The target is a DUF861 domain-containing protein from an unclassified Mycolicibacterium.

Target sequence: MKGSAMNVAAGQFRLEDAVLEPFELGPDALISGDPKLEIVALHRTADGTVLAGLFRSTPGEYYVSTPGDEVTLVRKGRLIITADDGSVVDVRSGDVYTLAKGVRYTFKVVEDLEDYFVSSNIDGPAS

Starting antibody Fv, with the heavy and light chains each numbered sequentially: VH: QVQLTESGPGLVAPSQSLSITCTVSGFELYMFSVHWVRQPPGKGLEWLVVILQAGDTFYNSALKSRLSISKDNSKSQVFLKMNSLQTDDTAMYYCARGDPFQYWGQGTTLTVSS VL: DIELTQSPATLSVTPGDSVSLSCRASQSIGNRLHWYQQKSHESPRLLIKYASELMSGIPSRFSGSGSGTDFTLSINSVETEDFGMYFCQQSRGYPLTFGGGTKLEIK

Structure prediction before any mutation:
Amino acid sequence: MKGSAMNVAAGQFRLEDAVLEPFELGPDALISGDPKLEIVALHRTADGTVLAGLFRSTPGEYYVSTPGDEVTLVRKGRLIITADDGSVVDVRSGDVYTLAKGVRYTFKVVEDLEDYFVSSNIDGPAS
Amino acid sequence: QVQLTESGPGLVAPSQSLSITCTVSGFELYMFSVHWVRQPPGKGLEWLVVILQAGDTFYNSALKSRLSISKDNSKSQVFLKMNSLQTDDTAMYYCARGDPFQYWGQGTTLTVSS
Amino acid sequence: DIELTQSPATLSVTPGDSVSLSCRASQSIGNRLHWYQQKSHESPRLLIKYASELMSGIPSRFSGSGSGTDFTLSINSVETEDFGMYFCQQSRGYPLTFGGGTKLEIK
Repeated sequence: MKGSAMNVAAGQFRLEDAVLEPFELGPDALISGDPKLEIVALHRTADGTVLAGLFRSTPGEYYVSTPGDEVTLVRKGRLIITADDGSVVDVRSGDVYTLAKGVRYTFKVVEDLEDYFVSSNIDGPAS
Repeated sequence: QVQLTESGPGLVAPSQSLSITCTVSGFELYMFSVHWVRQPPGKGLEWLVVILQAGDTFYNSALKSRLSISKDNSKSQVFLKMNSLQTDDTAMYYCARGDPFQYWGQGTTLTVSS
Repeated sequence: DIELTQSPATLSVTPGDSVSLSCRASQSIGNRLHWYQQKSHESPRLLIKYASELMSGIPSRFSGSGSGTDFTLSINSVETEDFGMYFCQQSRGYPLTFGGGTKLEIK
């Protein structure tokens, strides 16, 4: 339990009201297509170790790595994820996928994608 | 409200090292890249380096041997270091979010003179 | 490195004139070309992203066009607040590069 008074009220976010911002895909990450990526953070825990947000991408193929372990709900679209060992996951609306912290994946966005993600095990303040 | 603020030493002697900090607010360094761009007095813009969301870095090859970039996500800070400064490193140094660069700091001036 | 060549270097006009500024890339960059305005002693201001997408809050007299290697920023009926420097920037490949700039000044 943290030492000072905490706000214990439940938080609420209406996903339909979220305003996403452009997400930079660096030129070395792009494999093919002309995808447009957007992102927004909805909530970050006080210790900084968990982050929840929304991500969008139009079709294209690119590399992805994340600063934390990710659990992600596909709200819309279709995504094919390839790991460096060649394993493949093909996810669609309603599916959940996971990404391991610091691992590079290949994303192939097949249909306009919208993801709700929770990233955890993010490096926080020194303990 | 997205803000970036540079802070640095102002005046440095030749051959010394530069250390500049970009402090950000209104966004998470886990989610957005930060770039450094400099502008010599009366001249154009020169891109220096980026640190991406997951920590990958890419450097302008002309300056790569003298530059390093790092960040502390929890402190919302990005750090630029440049070694072996010369008088032609005199410039305004900006940090900027993402590419395309919608958000810029106000810049911090570095003067390199004896 | 991808070079961006801006022309003209200086453009002297009277308020109310319509103008076009050119940016040419040394190789194809698709639509990954962005335009900035910079006034004296200020940070650059993003006007247009991805060749033609006008940023929120930028007056509609600004527009961008082009793809591949040839890009144009147009200002329809220049206003006094439009005078300053204009830079193009490519994000197709590292290092990211800027054009040398076009100065828009009052005649």

The structures and binding outcomes here are all computed predictions, with no experimental measurements behind them.

Problem. In round 1, would the heavy M31L variant bind the target less well than the starting design?

Solution. No, it is predicted to bind better. Heavy Met31, in CDR-H1, rests on a hydrophobic patch of target Ile39, Val40, Ala41, Leu51 and Phe117. Leucine keeps all but Val40, and its less flexible side chain may settle there more readily. Elsewhere, heavy Tyr30 and light Arg32 gain hydrogen bonds to the target backbone, and light Lys49 forms a salt bridge with target Glu24. This variant becomes the parent sequence, on which the next mutation is made.

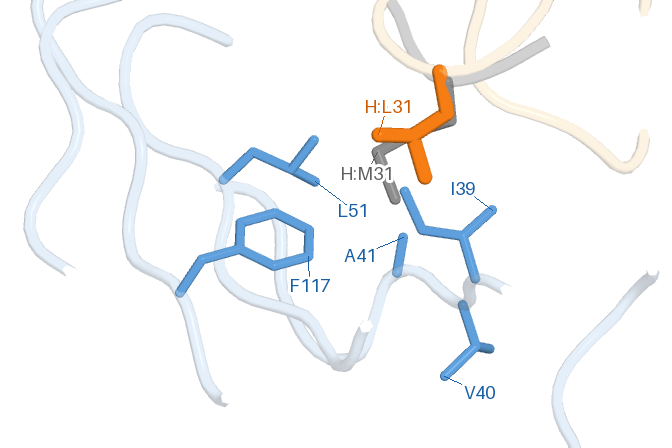
Heavy M31L with the old side chain in gray, the new in orange, and target Ile39, Val40, Ala41, Leu51 and Phe117 in blue. These views use one predicted model apiece and draw its polar contacts as dashes; some don't hold up in repeat predictions, and the text doesn't count them.

Problem. After light G93Y in round 2, how well does this binder bind?

Solution. Probably less well than before, by prediction. Light Gly93, in CDR-L3, only grazes target Pro27, and the much larger tyrosine does no more. The contacts do not explain the decline, though the loop may need glycine's backbone freedom. Glycine stays.

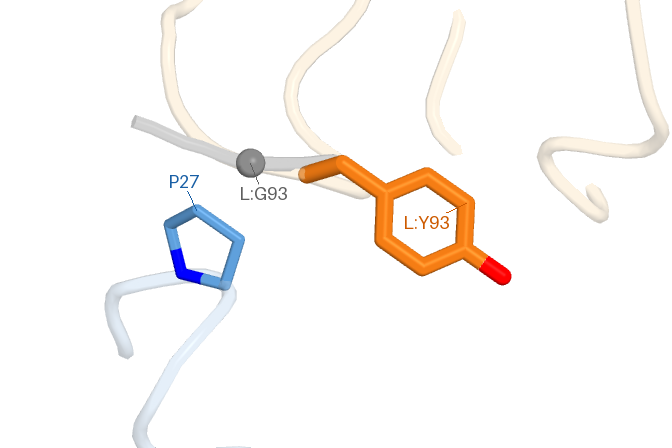
Light G93Y near target Pro27.

Problem. In round 3, where does the heavy F32V variant stand relative to the parent sequence in binding the target?

Solution. It is predicted to fall behind. Heavy Phe32, in CDR-H1, lies against target Glu21 and Ile39, whereas valine makes no lasting contact. The binder shifts, gaining hydrogen bonds to target Glu24 but losing the one to Gly48 and some packing. Valine seems too short to replace the ring, so phenylalanine is kept.

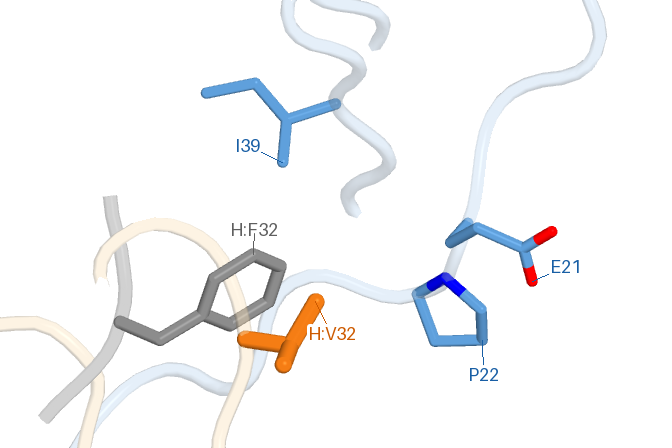
Heavy F32V with target Glu21, Pro22 and Ile39.

Problem. Do heavy L31K and light R32L, made together in round 4, reduce the binder's affinity?

Solution. Yes, predicted affinity falls sharply, and no reliable bound structure emerges. Lysine brings a charge to the hydrophobic patch, while leucine cannot make the hydrogen bond that light Arg32, in CDR-L1, donates to the backbone of target Leu25. Burying a charge is a plausible cause, but this round cannot separate the mutations. Both are dropped.

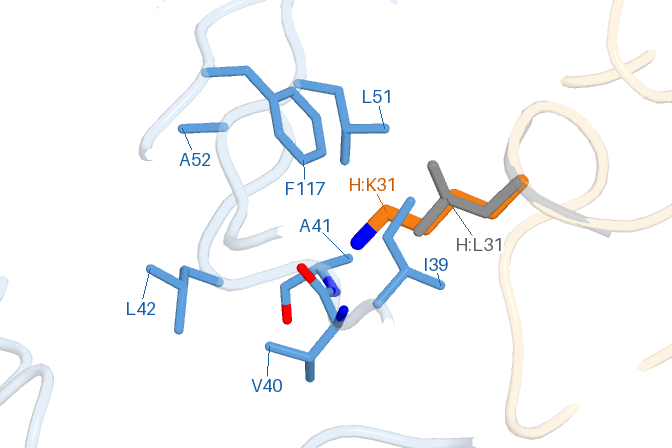
Heavy L31K laid onto the earlier design's pose, with target Ile39, Ala41, Leu51 and Phe117.

Problem. Suppose light Y94F is introduced in round 5. What happens to binding?

Solution. It is expected to weaken greatly. Light Tyr94, in CDR-L3, sits against target Pro27 and Asp28, and with phenylalanine the binder can no longer be placed with confidence. Only a hydroxyl is removed, so that group may matter near the acidic Asp28, although the parent's packing contacts do not show why. Tyrosine remains.

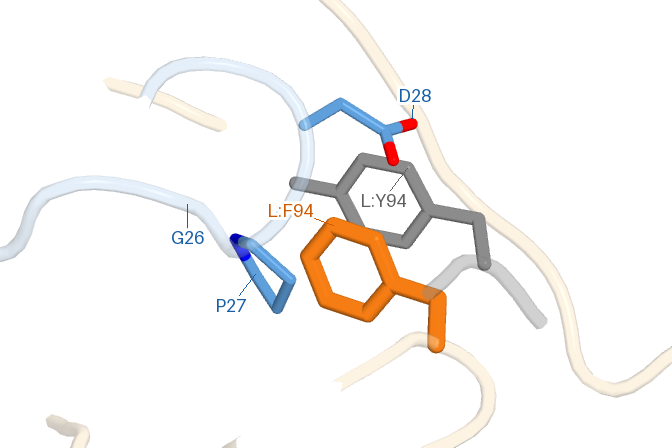
Light Y94F beside target Gly26, Pro27 and Asp28.

Problem. In round 6, would the heavy P100R variant bind less well than the parent sequence?

Solution. Yes, far less well, according to the prediction. Heavy Pro100, in CDR-H3, leans on target Glu24. Arginine keeps that contact and adds a salt bridge, but light Lys49 loses its own bridge to Glu24, and light Arg32 and Leu96 let go of target Leu25 and Pro27. The long side chain may crowd the site, costing more than the charge pair returns. The mutation is discarded.

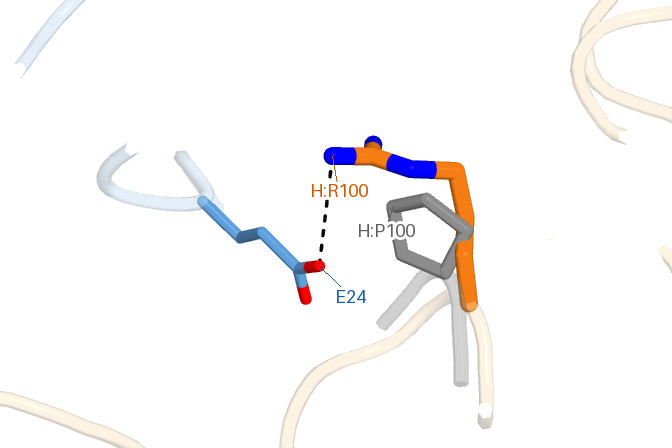
Heavy P100R with target Glu24.

Problem. After light R32K in round 7, how well does this binder bind?

Solution. The prediction is about as well as before. Lysine keeps the positive charge but loses arginine's hydrogen bond to the backbone of target Leu25, and light Leu96 leaves target Pro27. These contacts therefore appear dispensable. The parent sequence is unchanged.

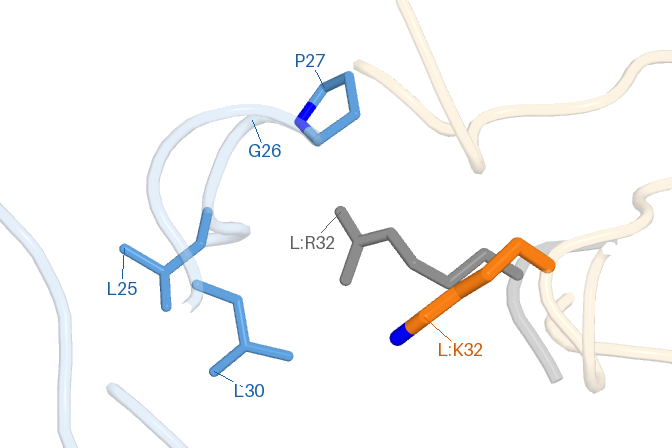
Light R32K near target Leu25, Gly26, Pro27 and Leu30.

Problem. In round 8, where does the heavy L31N variant stand relative to the parent sequence?

Solution. Far behind in predicted binding, with no dependable placement on the target. Asparagine is close to leucine in size, but its amide needs hydrogen-bond partners that the side chains of target Ile39, Ala41, Leu51 and Phe117 cannot supply. Even uncharged polarity seems unwelcome here, and leucine stays.

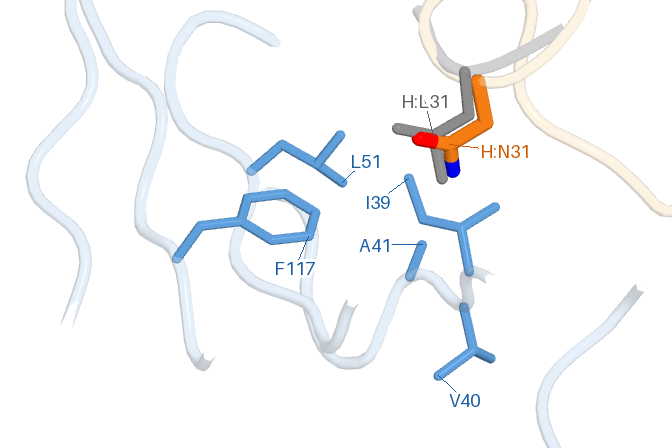
Heavy L31N laid onto the earlier design's pose, with target Ile39, Val40, Ala41, Leu51 and Phe117.

Problem. Does heavy P100S, in round 9, reduce the binder's affinity?

Solution. No, predicted affinity increases. Proline has no backbone NH and merely touches target Glu24, whereas serine hydrogen-bonds to it through both backbone and hydroxyl. Neighboring heavy Asp99 also gains a backbone hydrogen bond to Glu24, though their negative charges now sit close. These bonds seem to outweigh the lost contacts of light Lys49, Tyr50 and Leu96. The variant becomes the parent sequence.

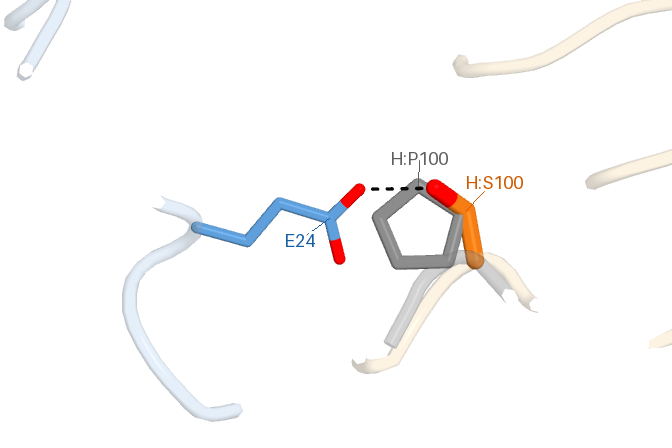
Heavy P100S with target Glu24.

Problem. Suppose heavy L31D and heavy R97Y are introduced together in round 10. What happens to binding?

Solution. It is predicted to weaken severely, and no trustworthy complex is found. Aspartate puts a charge where leucine meets target Ile39 and Ala41, and tyrosine cannot keep the salt bridge between heavy Arg97, in CDR-H3, and target Glu21. Round 8 suggests that the aspartate could suffice, so the cost of R97Y is unknown. Neither is kept.

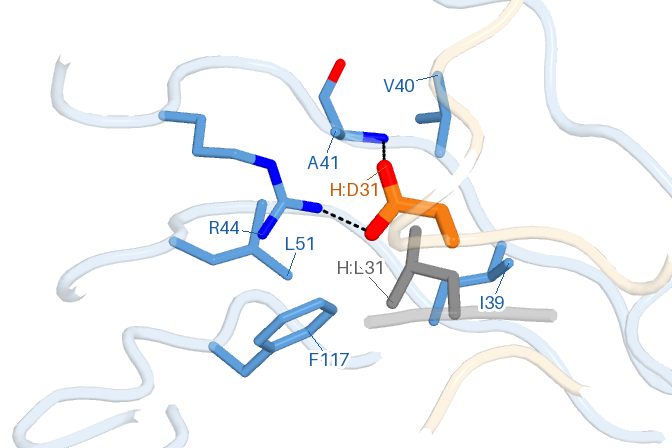
Heavy L31D with target Ile39, Ala41, Arg44, Leu51 and Phe117.

Problem. In round 11, would the heavy D99L variant bind less well than the parent sequence?

Solution. No, it is expected to bind better. Heavy Asp99, in CDR-H3, holds a negative charge near target Glu24. Leucine removes that charge, preserves the backbone hydrogen bond, and nestles against target Glu24, Gly26 and Pro27. Trading repulsion for packing probably accounts for the gain, and D99L joins the parent sequence.

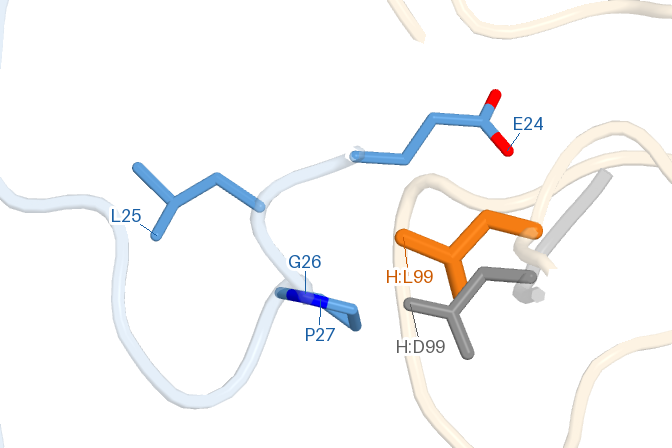
Heavy D99L along target Glu24, Leu25, Gly26 and Pro27.

Problem. After heavy L31F in round 12, how well does this binder bind?

Solution. Less well than before, in the prediction. Phenylalanine touches the same hydrophobic patch as leucine, but heavy Phe58 and light Tyr94 lose interactions with target Asp28, and light Tyr50 loses packing against target Glu24. The larger ring may nudge the binder enough to loosen these distant contacts. Leucine is retained.

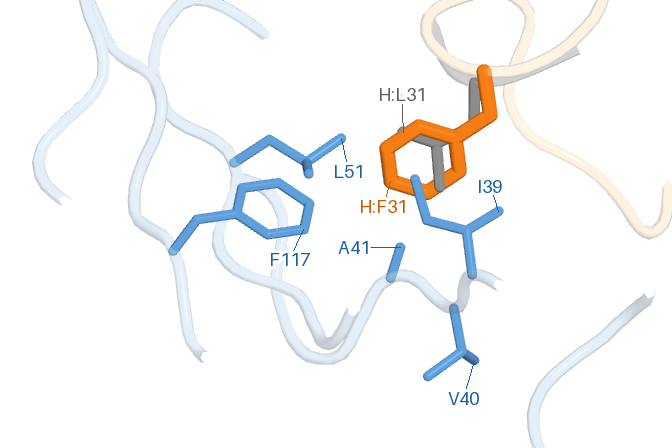
Heavy L31F with target Ile39, Val40, Ala41, Leu51 and Phe117.

Problem. In round 13, where does the heavy S100L variant stand relative to the parent sequence?

Solution. Its modelled binding puts it behind. Leucine touches target Glu24 but makes none of serine's hydrogen bonds, and the backbone bond from heavy Leu99 disappears too. Taken with proline and arginine, this suggests that the position suits a small hydrogen-bond donor. Serine stays.

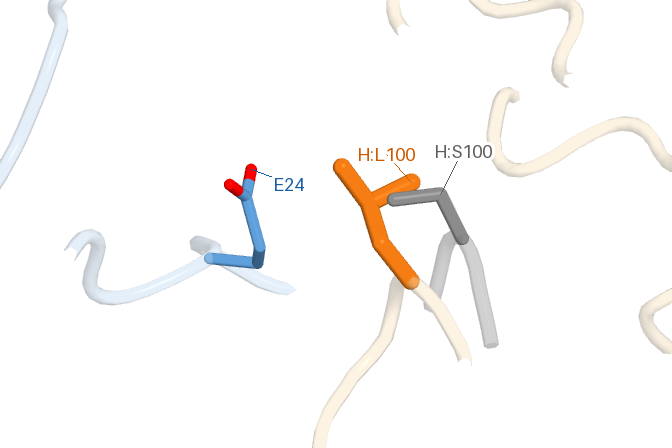
Heavy S100L with target Glu24.

Problem. Does light Y94D, in round 14, reduce the binder's affinity?

Solution. Yes, computed affinity drops steeply. In the current parent, light Tyr94 covers target Pro27 and Asp28 and hydrogen-bonds to Asp28. Aspartate manages only a backbone hydrogen bond, and brings a negative charge toward an acidic loop. Light Tyr50 also leaves target Glu24, and new contacts nearby do not compensate. Since phenylalanine also fares badly, both ring and hydroxyl may matter. Tyrosine is kept.

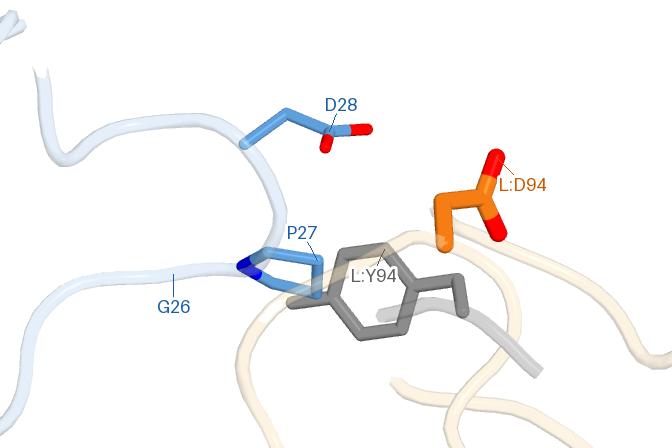
Light Y94D beside target Gly26, Pro27 and Asp28.

Problem. Suppose light R92W is introduced in round 15. What happens to binding?

Solution. Little change is predicted. Light Arg92, in CDR-L3, only brushes target Pro27, as does tryptophan. This side chain probably lies too far toward the edge for its charge or ring to count. The parent sequence keeps arginine.

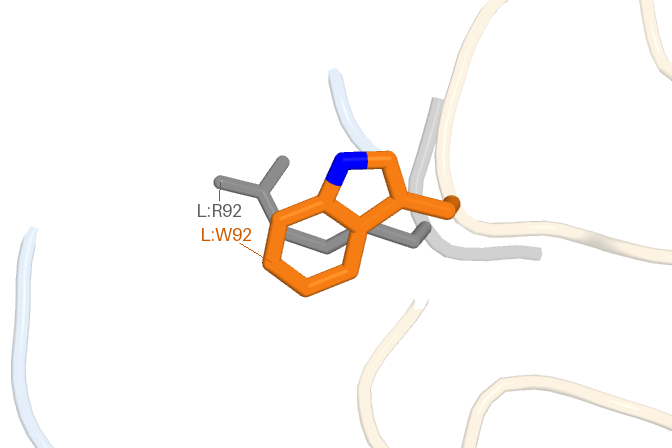
Light R92W, with no target residue close enough to be drawn.

Problem. In round 16, would the heavy L52E variant bind less well than the parent sequence?

Solution. No, better binding is predicted. Heavy Leu52, in CDR-H2, scarcely reaches target Asp28, and glutamate just skims Gly26. Heavy Glu28 gains packing against target Ala41, while heavy Phe58 and light Tyr94 lose their contacts with target Asp28. These changes do not explain the improvement, but they suggest that Tyr94's hydrogen bond to Asp28 is not essential. L52E is carried forward.

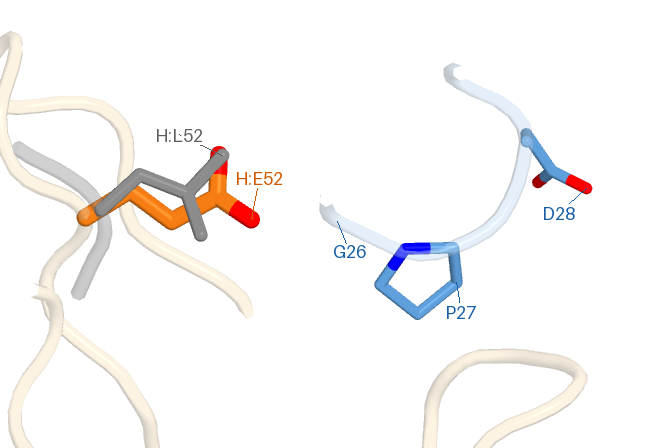
Heavy L52E near target Gly26, Pro27 and Asp28.

Problem. After heavy Y30Q and light Y50T together in round 17, how well does this binder bind?

Solution. Better than before, as modelled. At heavy position 30, in CDR-H1, glutamine keeps tyrosine's hydrogen bond to the backbone of target Gly48 and its packing against Leu51 and Ile122, but gives up packing on Arg44 and Gly48. At light position 50, in CDR-L2, threonine loses tyrosine's hydrogen bond and packing with target Glu24. Meanwhile, heavy framework Asn73 gains hydrogen bonds to target Arg44 and Asp123, and heavy Ser74 meets target Asp47. Smaller side chains may let the framework approach, though neither mutation can be credited alone. Both are kept.

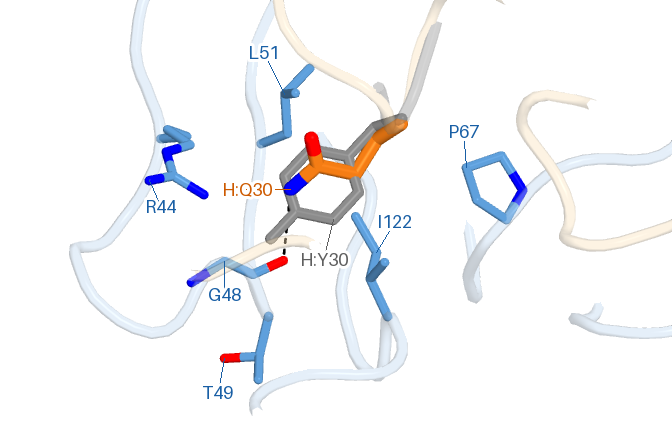
Heavy Y30Q with target Arg44, Gly48, Leu51 and Ile122.

The best design carries heavy Y30Q, M31L, L52E, D99L and P100S with light Y50T. It has a confidently modelled interface and is predicted to bind far better than the starting design.

Final sequence: VH: QVQLTESGPGLVAPSQSLSITCTVSGFELQLFSVHWVRQPPGKGLEWLVVIEQAGDTFYNSALKSRLSISKDNSKSQVFLKMNSLQTDDTAMYYCARGLSFQYWGQGTTLTVSS VL: DIELTQSPATLSVTPGDSVSLSCRASQSIGNRLHWYQQKSHESPRLLIKTASELMSGIPSRFSGSGSGTDFTLSINSVETEDFGMYFCQQSRGYPLTFGGGTKLEIK

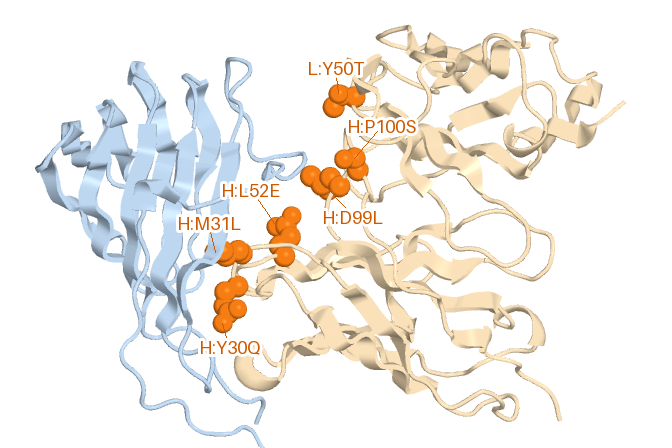
The final complex, with the target in pale blue, the binder in pale orange, and side chains that differ from the start as orange spheres.

On the target's strands, the predictions favor a medium-sized aliphatic residue over the patch of Ile39, Val40, Ala41, Leu51 and Phe117. Leucine at heavy 31 does better than methionine or phenylalanine, and heavy Phe32 beside it appears to need its reach.

Along the target loop from Glu24 to Pro27, they favor a small donor, serine, at heavy 100, a nonpolar leucine at heavy 99, and tyrosine at light 94. Heavy Glu28 and Arg97 form salt bridges with target Arg44 and Glu21, while heavy Gln30 and framework residues 72 to 74 extend the interface toward target Gly48 and the C-terminal tail, though none of these is tested alone. Light 32 accepts lysine, and light 92 accepts tryptophan.

The predictions argue against polar or charged side chains at heavy 31, an acid at heavy 99, bulk at heavy 100, tyrosine at light 93, and replacing light Tyr94 with phenylalanine or aspartate.